A site built from short strands and the loops between them poses a mixed chemical problem. It offers exposed backbone groups, small hydroxyl side chains, charges of both signs and a little nonpolar surface, and a binder must make up for the water it strips from each polar group it covers. Here the site belongs to a cupin domain-containing protein from Hyphomicrobiales, and the binder is an antibody Fv.

The target sequence is: MRMRYSRIFADSDGGSRFVDVETELELGFAAPPAEPLYAAKLSPASEAFWMGAVPTWKGDVPHTAPRRMAFVTVLGEYQITATSGETRKFPPGSVLLIEDTTGAGHMTRNISAGDTIVLAVALASQAQAVKEKAAGG

The starting Fv is: VH: QVQLVQSGAEVKKPGASVKVSCKASGYTFSDYVMHWVRQAPGQGLEWMGYIFHTFKSIKYNEKFRGKATMTSDTSASTAYMELSSLRSDDTAVYYCARQTTKNFASLYWGQGTTVTVSS VL: DIVMTQSPSTLSASVGDRVTITCKASQDVIFYLAWYQQKPGKAPKLLISDADNLQSGVPSRFSGSGSGTEFTLTISSLQPDDFATYFCQQNEKTPFTFGQGTKLEIK

Predicted starting complex, target first:
């Protein structure tokens, strides 16, 4: 069982790039005596919170991630443009690992007619480099 | 259809300057990175830099910093490269190129502008 | 700067041959490598991006492979249209340097 999601990171030129991440979920006892479930750790985390943007929110100016975070889209849809020129969209059920905490950052736009809401999870500061084969394009 | 149409060939004396234009059509000019690449006679390709209007950012190959100045006019969908203090070793074909939608590879190329510097 | 070294510099081959061109990077470029074809008097044409992604409209006889510091362009069965000069370019770190080129000539 595999989970696929997007990662945005600061590249060696101080820009930002996307890669695809694919994580193998392993069978284990997550909540005994319940039957085993497939799981994998994403990253050590410190807090979780809701983040939302109205349709008119101004995120289309360059900005970095304030910290490493995982975004799970719950409502609406947003898009991110990296300095590489790649744009990706994040509808409900999508996951973004946002790690471009330095450099030129990215631009964000709410592309839904209504509000966009994500579950945001703050992660430890350690960046995973390029798990590239599984994530590479 | 995406097209990049460059200005015509130029013959210059050493010490002069030249401004090469690259008119884009068939796409939203400001949404894509534009690269500049040169090729001296009988030689390989050499990356000079890029300009990305969405981020208002310019990257130069340091070899050409001070020699080349990249600008753009988004209302005219036109990128420019000015070469200053021309020398005979600036003789080359100069290309503009628009990258792909996902990476820095150059997908659409202008026809090239030959700049000849002779004394 | 990351130096890209192509081998061979010149390659003689016949129609129908399988040819292989190698590109070595002086530093790890992961998979950020493109291949271009150039004919005399023409602009380069993108064949492959990100090491192995064949561009739309490029014949399937072209393929790319490799990662890290060593990359290969393969033409499985040469056609008359394939006699040209081929360049690799790394896109990992600016300046986005090209290899010196490989001239593929008719034998």
């Amino acid at each position: 069982m595999r989970m696929r999601y997007s990662r945005i990171f600061a590249d060696s030129d101080g820009g930002s790039r996307f890669v695809d991440v694919e994580t193998e979920l392993e069978l284990g006892f997550a909540a005994p005596p319940a039957e085993p479930l497939y799981a994998a750790k994403l990253s050590p985390a410190s807090e979780a919170f809701w983040m939302g943007a109205v349709p008119t929110w101004k995120g289309d100016v360059p900005h970095t991630a304030p910290r490493r975070m995982a975004f799970v889209t719950v409502l609406g849809e947003y898009q991110i443009t990296a300095t590489s020129g790649e744009t990706r969209k994040f509808p409900p059920g999508s996951v973004l690992l946002i790690e471009d905490t330095t450099g030129a950052g990215h631009m964000t736009r709410n592309i839904s007619a209504g509000d966009t809401i994500v579950l945001a999870v703050a992660l430890a500061s350690q960046a995973q480099a390029v798990k590239e084969k599984a994530a590479g394009g | 259809q995406v097209q990049l149409v460059q200005s015509g060939a130029e013959v210059k004396k050493p010490g002069a300057s030249v401004k090469v234009s690259c008119k884009a059509s068939g796409y939203t000019f400001s949404d894509y990175v534009m690269h500049w690449v040169r090729q001296a006679p009988g030689q390989g390709l050499e990356w000079m830099g890029y300009i990305f209007h969405t981020f208002k950012s310019i990257k130069y190959n340091e070899k050409f910093r001070g020699k080349a100045t990249m600008t753009s006019d988004t209302s005219a969908s036109t990128a420019y490269m000015e070469l200053s203090s021309l020398r005979s070793d600036d003789t080359a074909v100069y290309y503009c190129a628009r990258q792909t939608t996902k990476n820095f590879a150059s997908l659409y190329w202008g026809q090239g502008t030959t700049v000849t510097v002779s004394s | 700067d990351i130096v890209m070294t192509q081998s061979p510099s010149t390659l003689s081959a016949s129609v129908g041959d399988r040819v292989t061109i190698t590109c070595k990077a002086s530093q790890d470029v992961i998979f950020y490598l493109a291949w271009y074809q150039q004919k005399p008097g023409k602009a380069p044409k993108l064949l492959i991006s990100d090491a192995d992604n064949l561009q739309s409209g490029v014949p399937s006889r072209f393929s790319g492979s490799g990662s890290g510091t060593e990359f290969t362009l393969t033409i499985s069965s040469l056609q008359p249209d394939d006699f040209a000069t081929y360049f690799c370019q790394q896109n990992e770190k600016t300046p986005f340097t090209f290899g010196q080129g490989t001239k593929l000539e008719i034998k």

All structures and effects on binding are computed from a model's assessment of the interface, not measured. Binder residues carry H: or L: for the heavy or light chain, target residues have no prefix, and numbering runs sequentially along each chain. Each candidate is compared with the parent, the best design up to that point.

If the binder undergoes L:N91->L, its complex with the target is predicted to form far less readily. In the parent, this CDR-L3 asparagine hydrogen bonds to R17 through its backbone. Leucine has the same backbone, yet the candidate finds no reliable placement on the target. The polar side chain may help hold the loop in the shape that the bond requires.

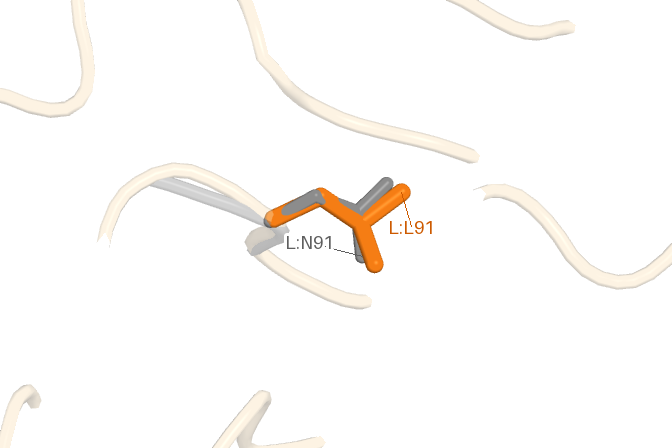
L:N91->L is overlaid on the parent's pose, with the old side chain gray and the new one orange; target residues, blue in the close-ups, are too distant to appear here. Throughout, dashed lines are the polar contacts of just the one model drawn; only those that persist from model to model count as bonds in the text.

Under L:E92->T, the interface is expected to become much weaker. The CDR-L3 glutamate bonds to S12 and R17 through its backbone and to S12 through its side chain. With threonine, the docking is uncertain. A short, branched residue probably cannot match the carboxylate's reach and may also disturb the backbone.

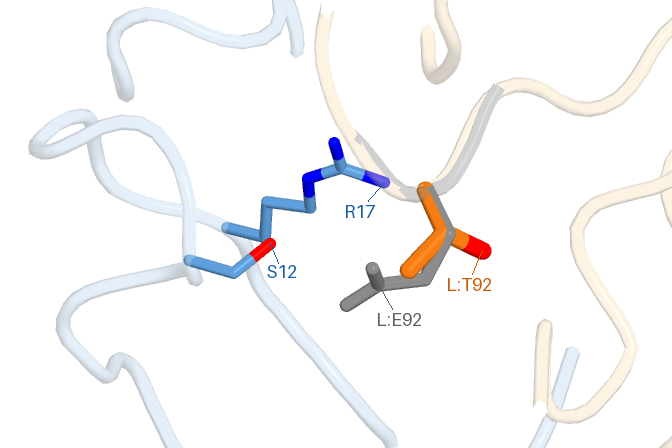
L:E92->T is shown on the parent's pose beside S12 and R17.

L:F31->N renders the binder less potent at binding the target in the model. The CDR-L1 ring lies against E132, whereas the asparagine candidate has no well-defined binding mode. A small amide presumably replaces that broad packing surface poorly.

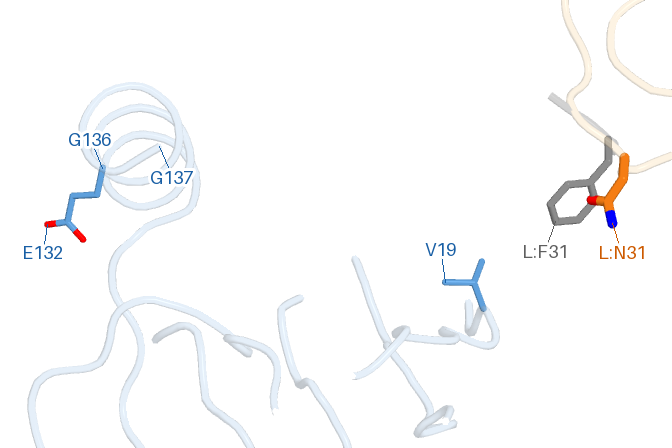
L:F31->N is shown with V19, E132, G136 and G137.

With H:F104->R, the complex is computed to form much less readily. This CDR-H3 phenylalanine rests on R17 and S84, and without it the model cannot settle on an arrangement. The likely cost is twofold: aromatic packing disappears, and a positive charge arrives beside the target's own arginine.

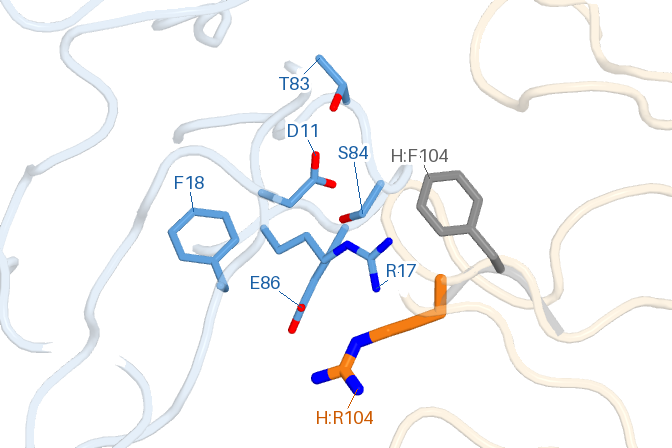
H:F104->R is shown on the parent's pose among D11, R17, F18, T83, S84 and E86.

Under L:K93->Y, the predicted interface becomes far weaker. The CDR-L3 lysine only grazes S12, D13 and R17, so its contacts do little to explain why the candidate loses a dependable pose. A flexible, positive side chain may suit the surroundings of the acidic D13 better than a bulky ring.

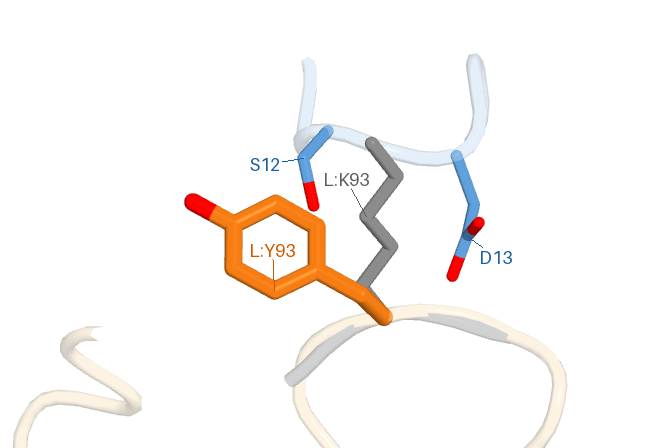
L:K93->Y is shown on the parent's pose near S12 and D13.

L:T94->N is predicted to render the binder far less potent at binding. This CDR-L3 threonine packs against D13 and hydrogen bonds to it through both backbone and side chain. Asparagine can also donate hydrogen bonds, but it yields no trustworthy complex, which suggests that polarity cannot substitute for threonine's compact shape.

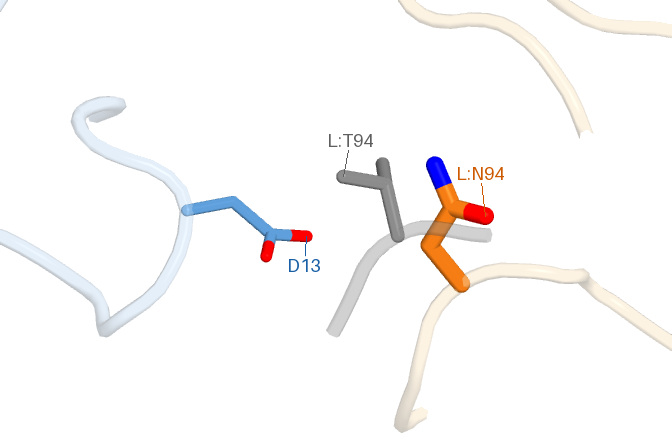
L:T94->N is shown beside D13.

If the binder undergoes H:F52->N, the complex is expected to form more readily. The CDR-H2 phenylalanine lies on T83 and G85, while asparagine hydrogen bonds to the backbone of T83. The amide plausibly satisfies a polar group that the ring could only cover. Elsewhere, L:N53 gains a hydrogen bond to K133, and H:F55 loses its packing against G105. This candidate becomes the parent.

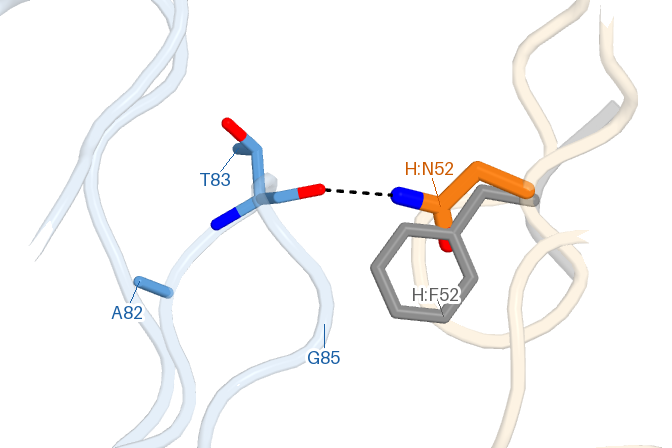
H:F52->N is shown with A82, T83 and G85.

Under L:Y32->E, the modelled interface becomes much weaker. The CDR-L1 tyrosine packs against R17. Although glutamate could in principle form a salt bridge there, no convincing pose emerges. Arginine's flat, charged end often associates with aromatic rings, and that surface seems more useful here than an opposite charge.

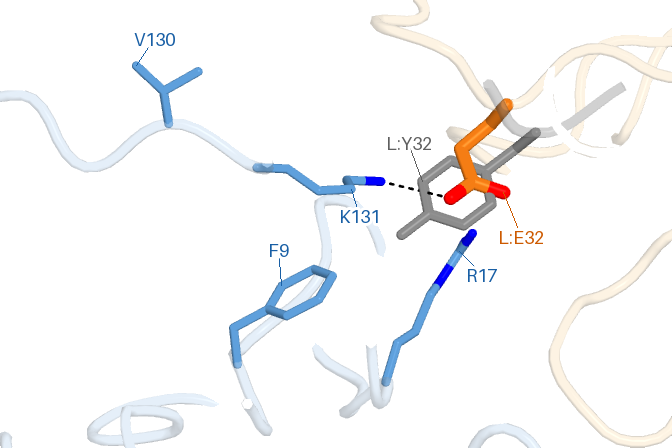
L:Y32->E is shown with F9, R17, V130 and K131.

L:T94->Y leaves the binder far less potent at binding, by the model's estimate. Threonine's close fit with D13 gives way to an uncertain placement. Tyrosine retains a hydroxyl but carries it at the end of a large ring, probably too bulky for this position.

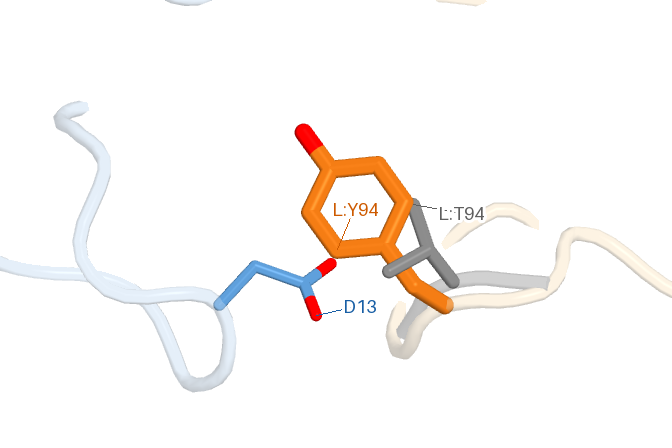
L:T94->Y is shown on the parent's pose beside D13.

With L:T94->V, the complex is predicted to form about as readily. Valine keeps the backbone bond and the packing with D13 but lacks the side-chain hydrogen bond, and L:E92 loses its backbone bond to S12. Valine is nearly the same shape as threonine, with a methyl in place of the hydroxyl. Set beside asparagine and tyrosine, it implies that a small, beta-branched side chain matters more than the hydroxyl does. The parent keeps threonine.

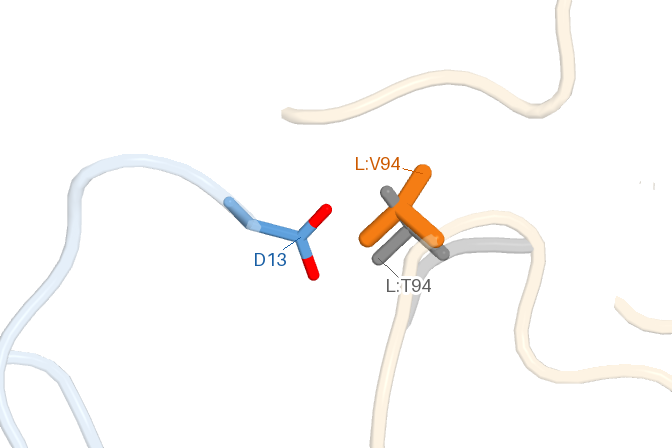
L:T94->V is shown next to D13.

Under H:F55->A, the interface is computed to become far weaker. The CDR-H2 ring nestles against P62, T81, A82, T83, H106 and M107, whereas the alanine candidate cannot be placed with confidence. A methyl group presumably leaves most of this patch uncovered, giving up a hydrophobic anchor.

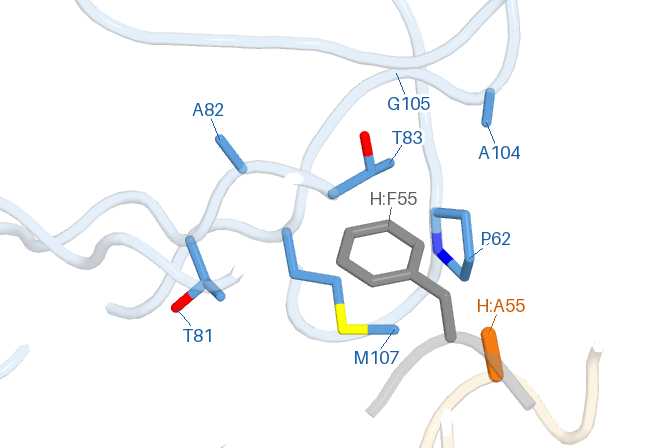
H:F55->A is shown on the parent's pose with P62, T81, A82, T83, A104, G105 and M107.

H:N52->Q is expected to render the binder much less potent at binding. Asparagine bonds to the T83 backbone, and glutamine offers the same amide one methylene farther out, yet its complex is poorly defined. Since a backbone partner has little freedom to adjust, the added length probably spoils the geometry.

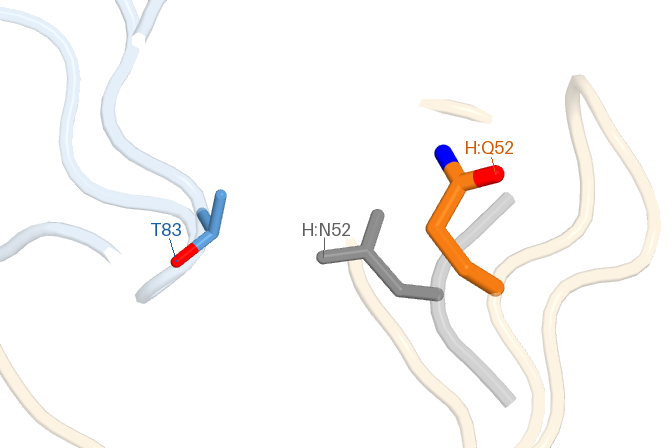
H:N52->Q is shown on the parent's pose beside T83.

If the binder undergoes H:T101->S, the modelled complex forms more readily. At this CDR-H3 position, both residues merely brush G85 and E86, so the contacts do not explain the gain. Removing the methyl may let the loop sit more comfortably. The mutation joins H:F52->N in the parent.

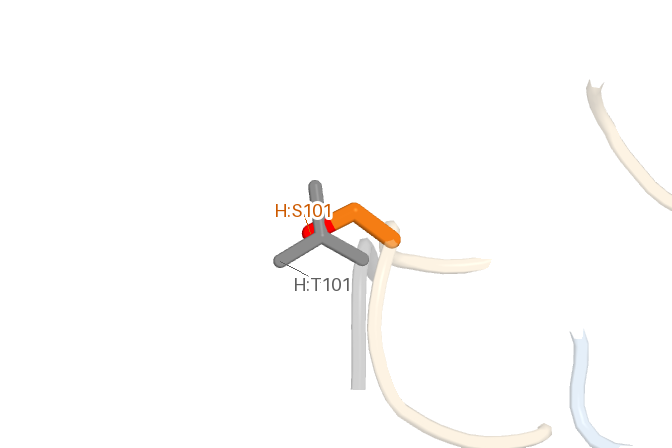
H:T101->S is shown with no target residue near enough to draw.

Under L:I30->Q, the predicted interface becomes neither appreciably stronger nor weaker. The CDR-L1 isoleucine packs against V130 and K131, while glutamine only skims E132. L:F31 loses its packing on E132, L:D50 and L:N53 lose hydrogen bonds to K133, and L:K93 gains packing on S12. That these losses cost so little suggests that the target's C-terminal stretch contributes little. Isoleucine stays.

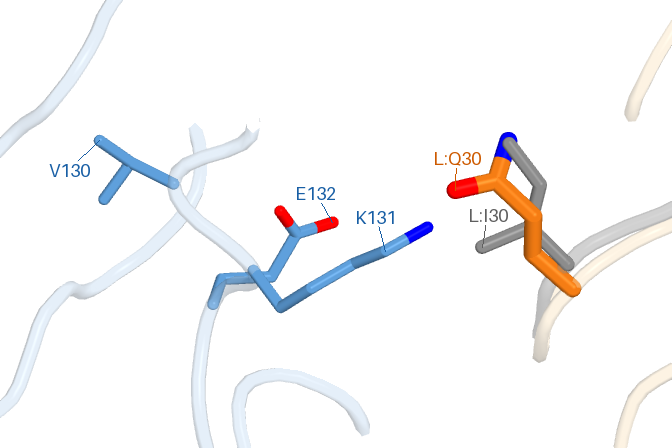
L:I30->Q is shown with V130, K131 and E132.

L:K93->R leaves the binder about as potent at binding in the model. Lysine makes glancing contact with S12 and D13; arginine packs against S12, while L:E92 loses its backbone bond to that serine. Unlike tyrosine, arginine preserves a long, positive side chain, which may be why it is tolerated. The parent retains lysine.

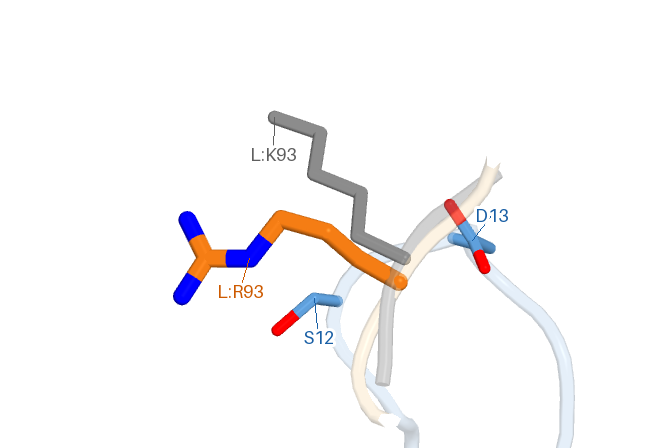
L:K93->R is shown near S12 and D13.

With L:Y32->N, the complex is expected to form far less readily. The ring that lies against R17 is gone, and no clear binding mode remains. A neutral amide fares poorly just as glutamate does, pointing to the missing aromatic surface as the common cause.

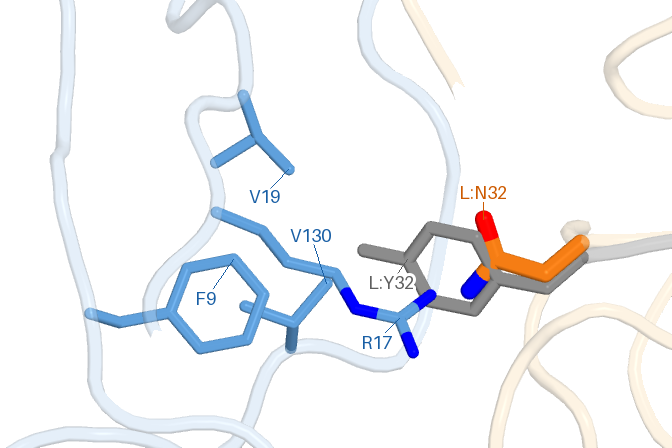
L:Y32->N is shown on the parent's pose with F9, R17, V19 and V130.

Under H:V33->I, the interface is predicted to become stronger. The CDR-H1 valine makes no consistent target contact, whereas isoleucine just reaches T83, S84 and G85. Its extra carbon may fill a small gap beside this loop, though such light contact makes the explanation tentative. Meanwhile, L:I30 loses its packing on K131 and L:N53 its bond to K133. The mutation is kept.

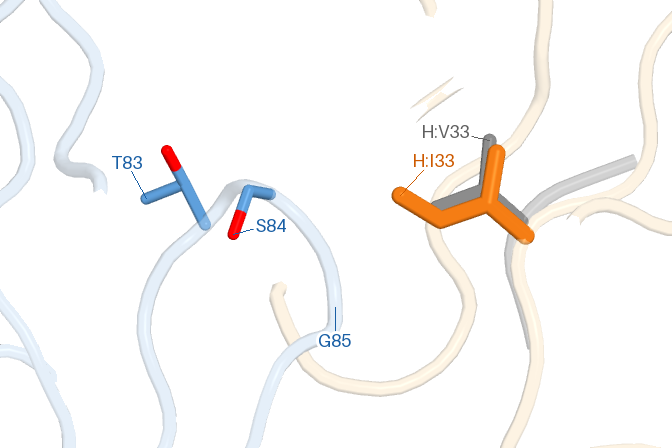
H:V33->I is shown with T83, S84 and G85.

The best design of the series carries H:V33->I/H:F52->N/H:T101->S. It ranks far above the start in predicted binding, and its interface is modelled with confidence.

Its sequence is: VH: QVQLVQSGAEVKKPGASVKVSCKASGYTFSDYIMHWVRQAPGQGLEWMGYINHTFKSIKYNEKFRGKATMTSDTSASTAYMELSSLRSDDTAVYYCARQTSKNFASLYWGQGTTVTVSS VL: DIVMTQSPSTLSASVGDRVTITCKASQDVIFYLAWYQQKPGKAPKLLISDADNLQSGVPSRFSGSGSGTEFTLTISSLQPDDFATYFCQQNEKTPFTFGQGTKLEIK

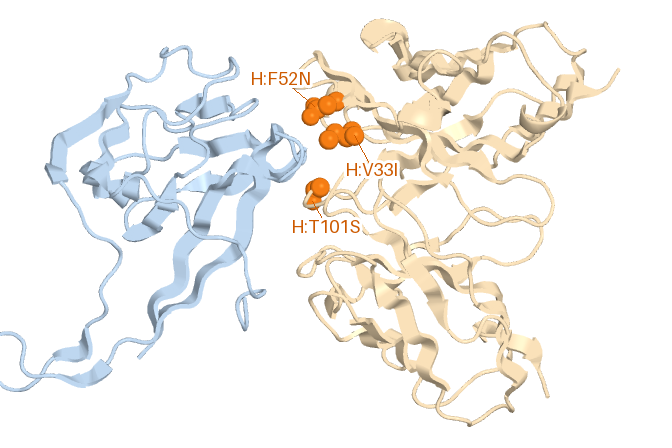
The whole complex is shown with the target pale blue, the binder pale orange and the side chains of H:V33->I/H:F52->N/H:T101->S as orange spheres.

For this target, the predictions favor aromatic packing combined with closely fitted hydrogen bonds. H:F55 covers the patch around P62, T81 and M107, with H:T54 alongside, while H:F104 and L:Y32 lie against R17. A ring is also preferred to a small amide at L:F31, which rests on V19 in the best design. The loop around T83 and S84 offers backbone groups to H:N52 and H:Q99, and at H:52 asparagine is favored over both phenylalanine and glutamine. Nearby, the model prefers isoleucine at H:33 and serine at H:101.

Facing S12, D13 and R17, the predictions favor keeping L:N91 and L:E92, a long, positive side chain at L:93 and a small, beta-branched one at L:94. Contacts with the target's C-terminal stretch appear largely dispensable. The changes they disfavor are removing the interface rings, placing a positive charge against R17 at H:104, lengthening the amide at H:52 and crowding L:93 or L:94 with a bulky ring.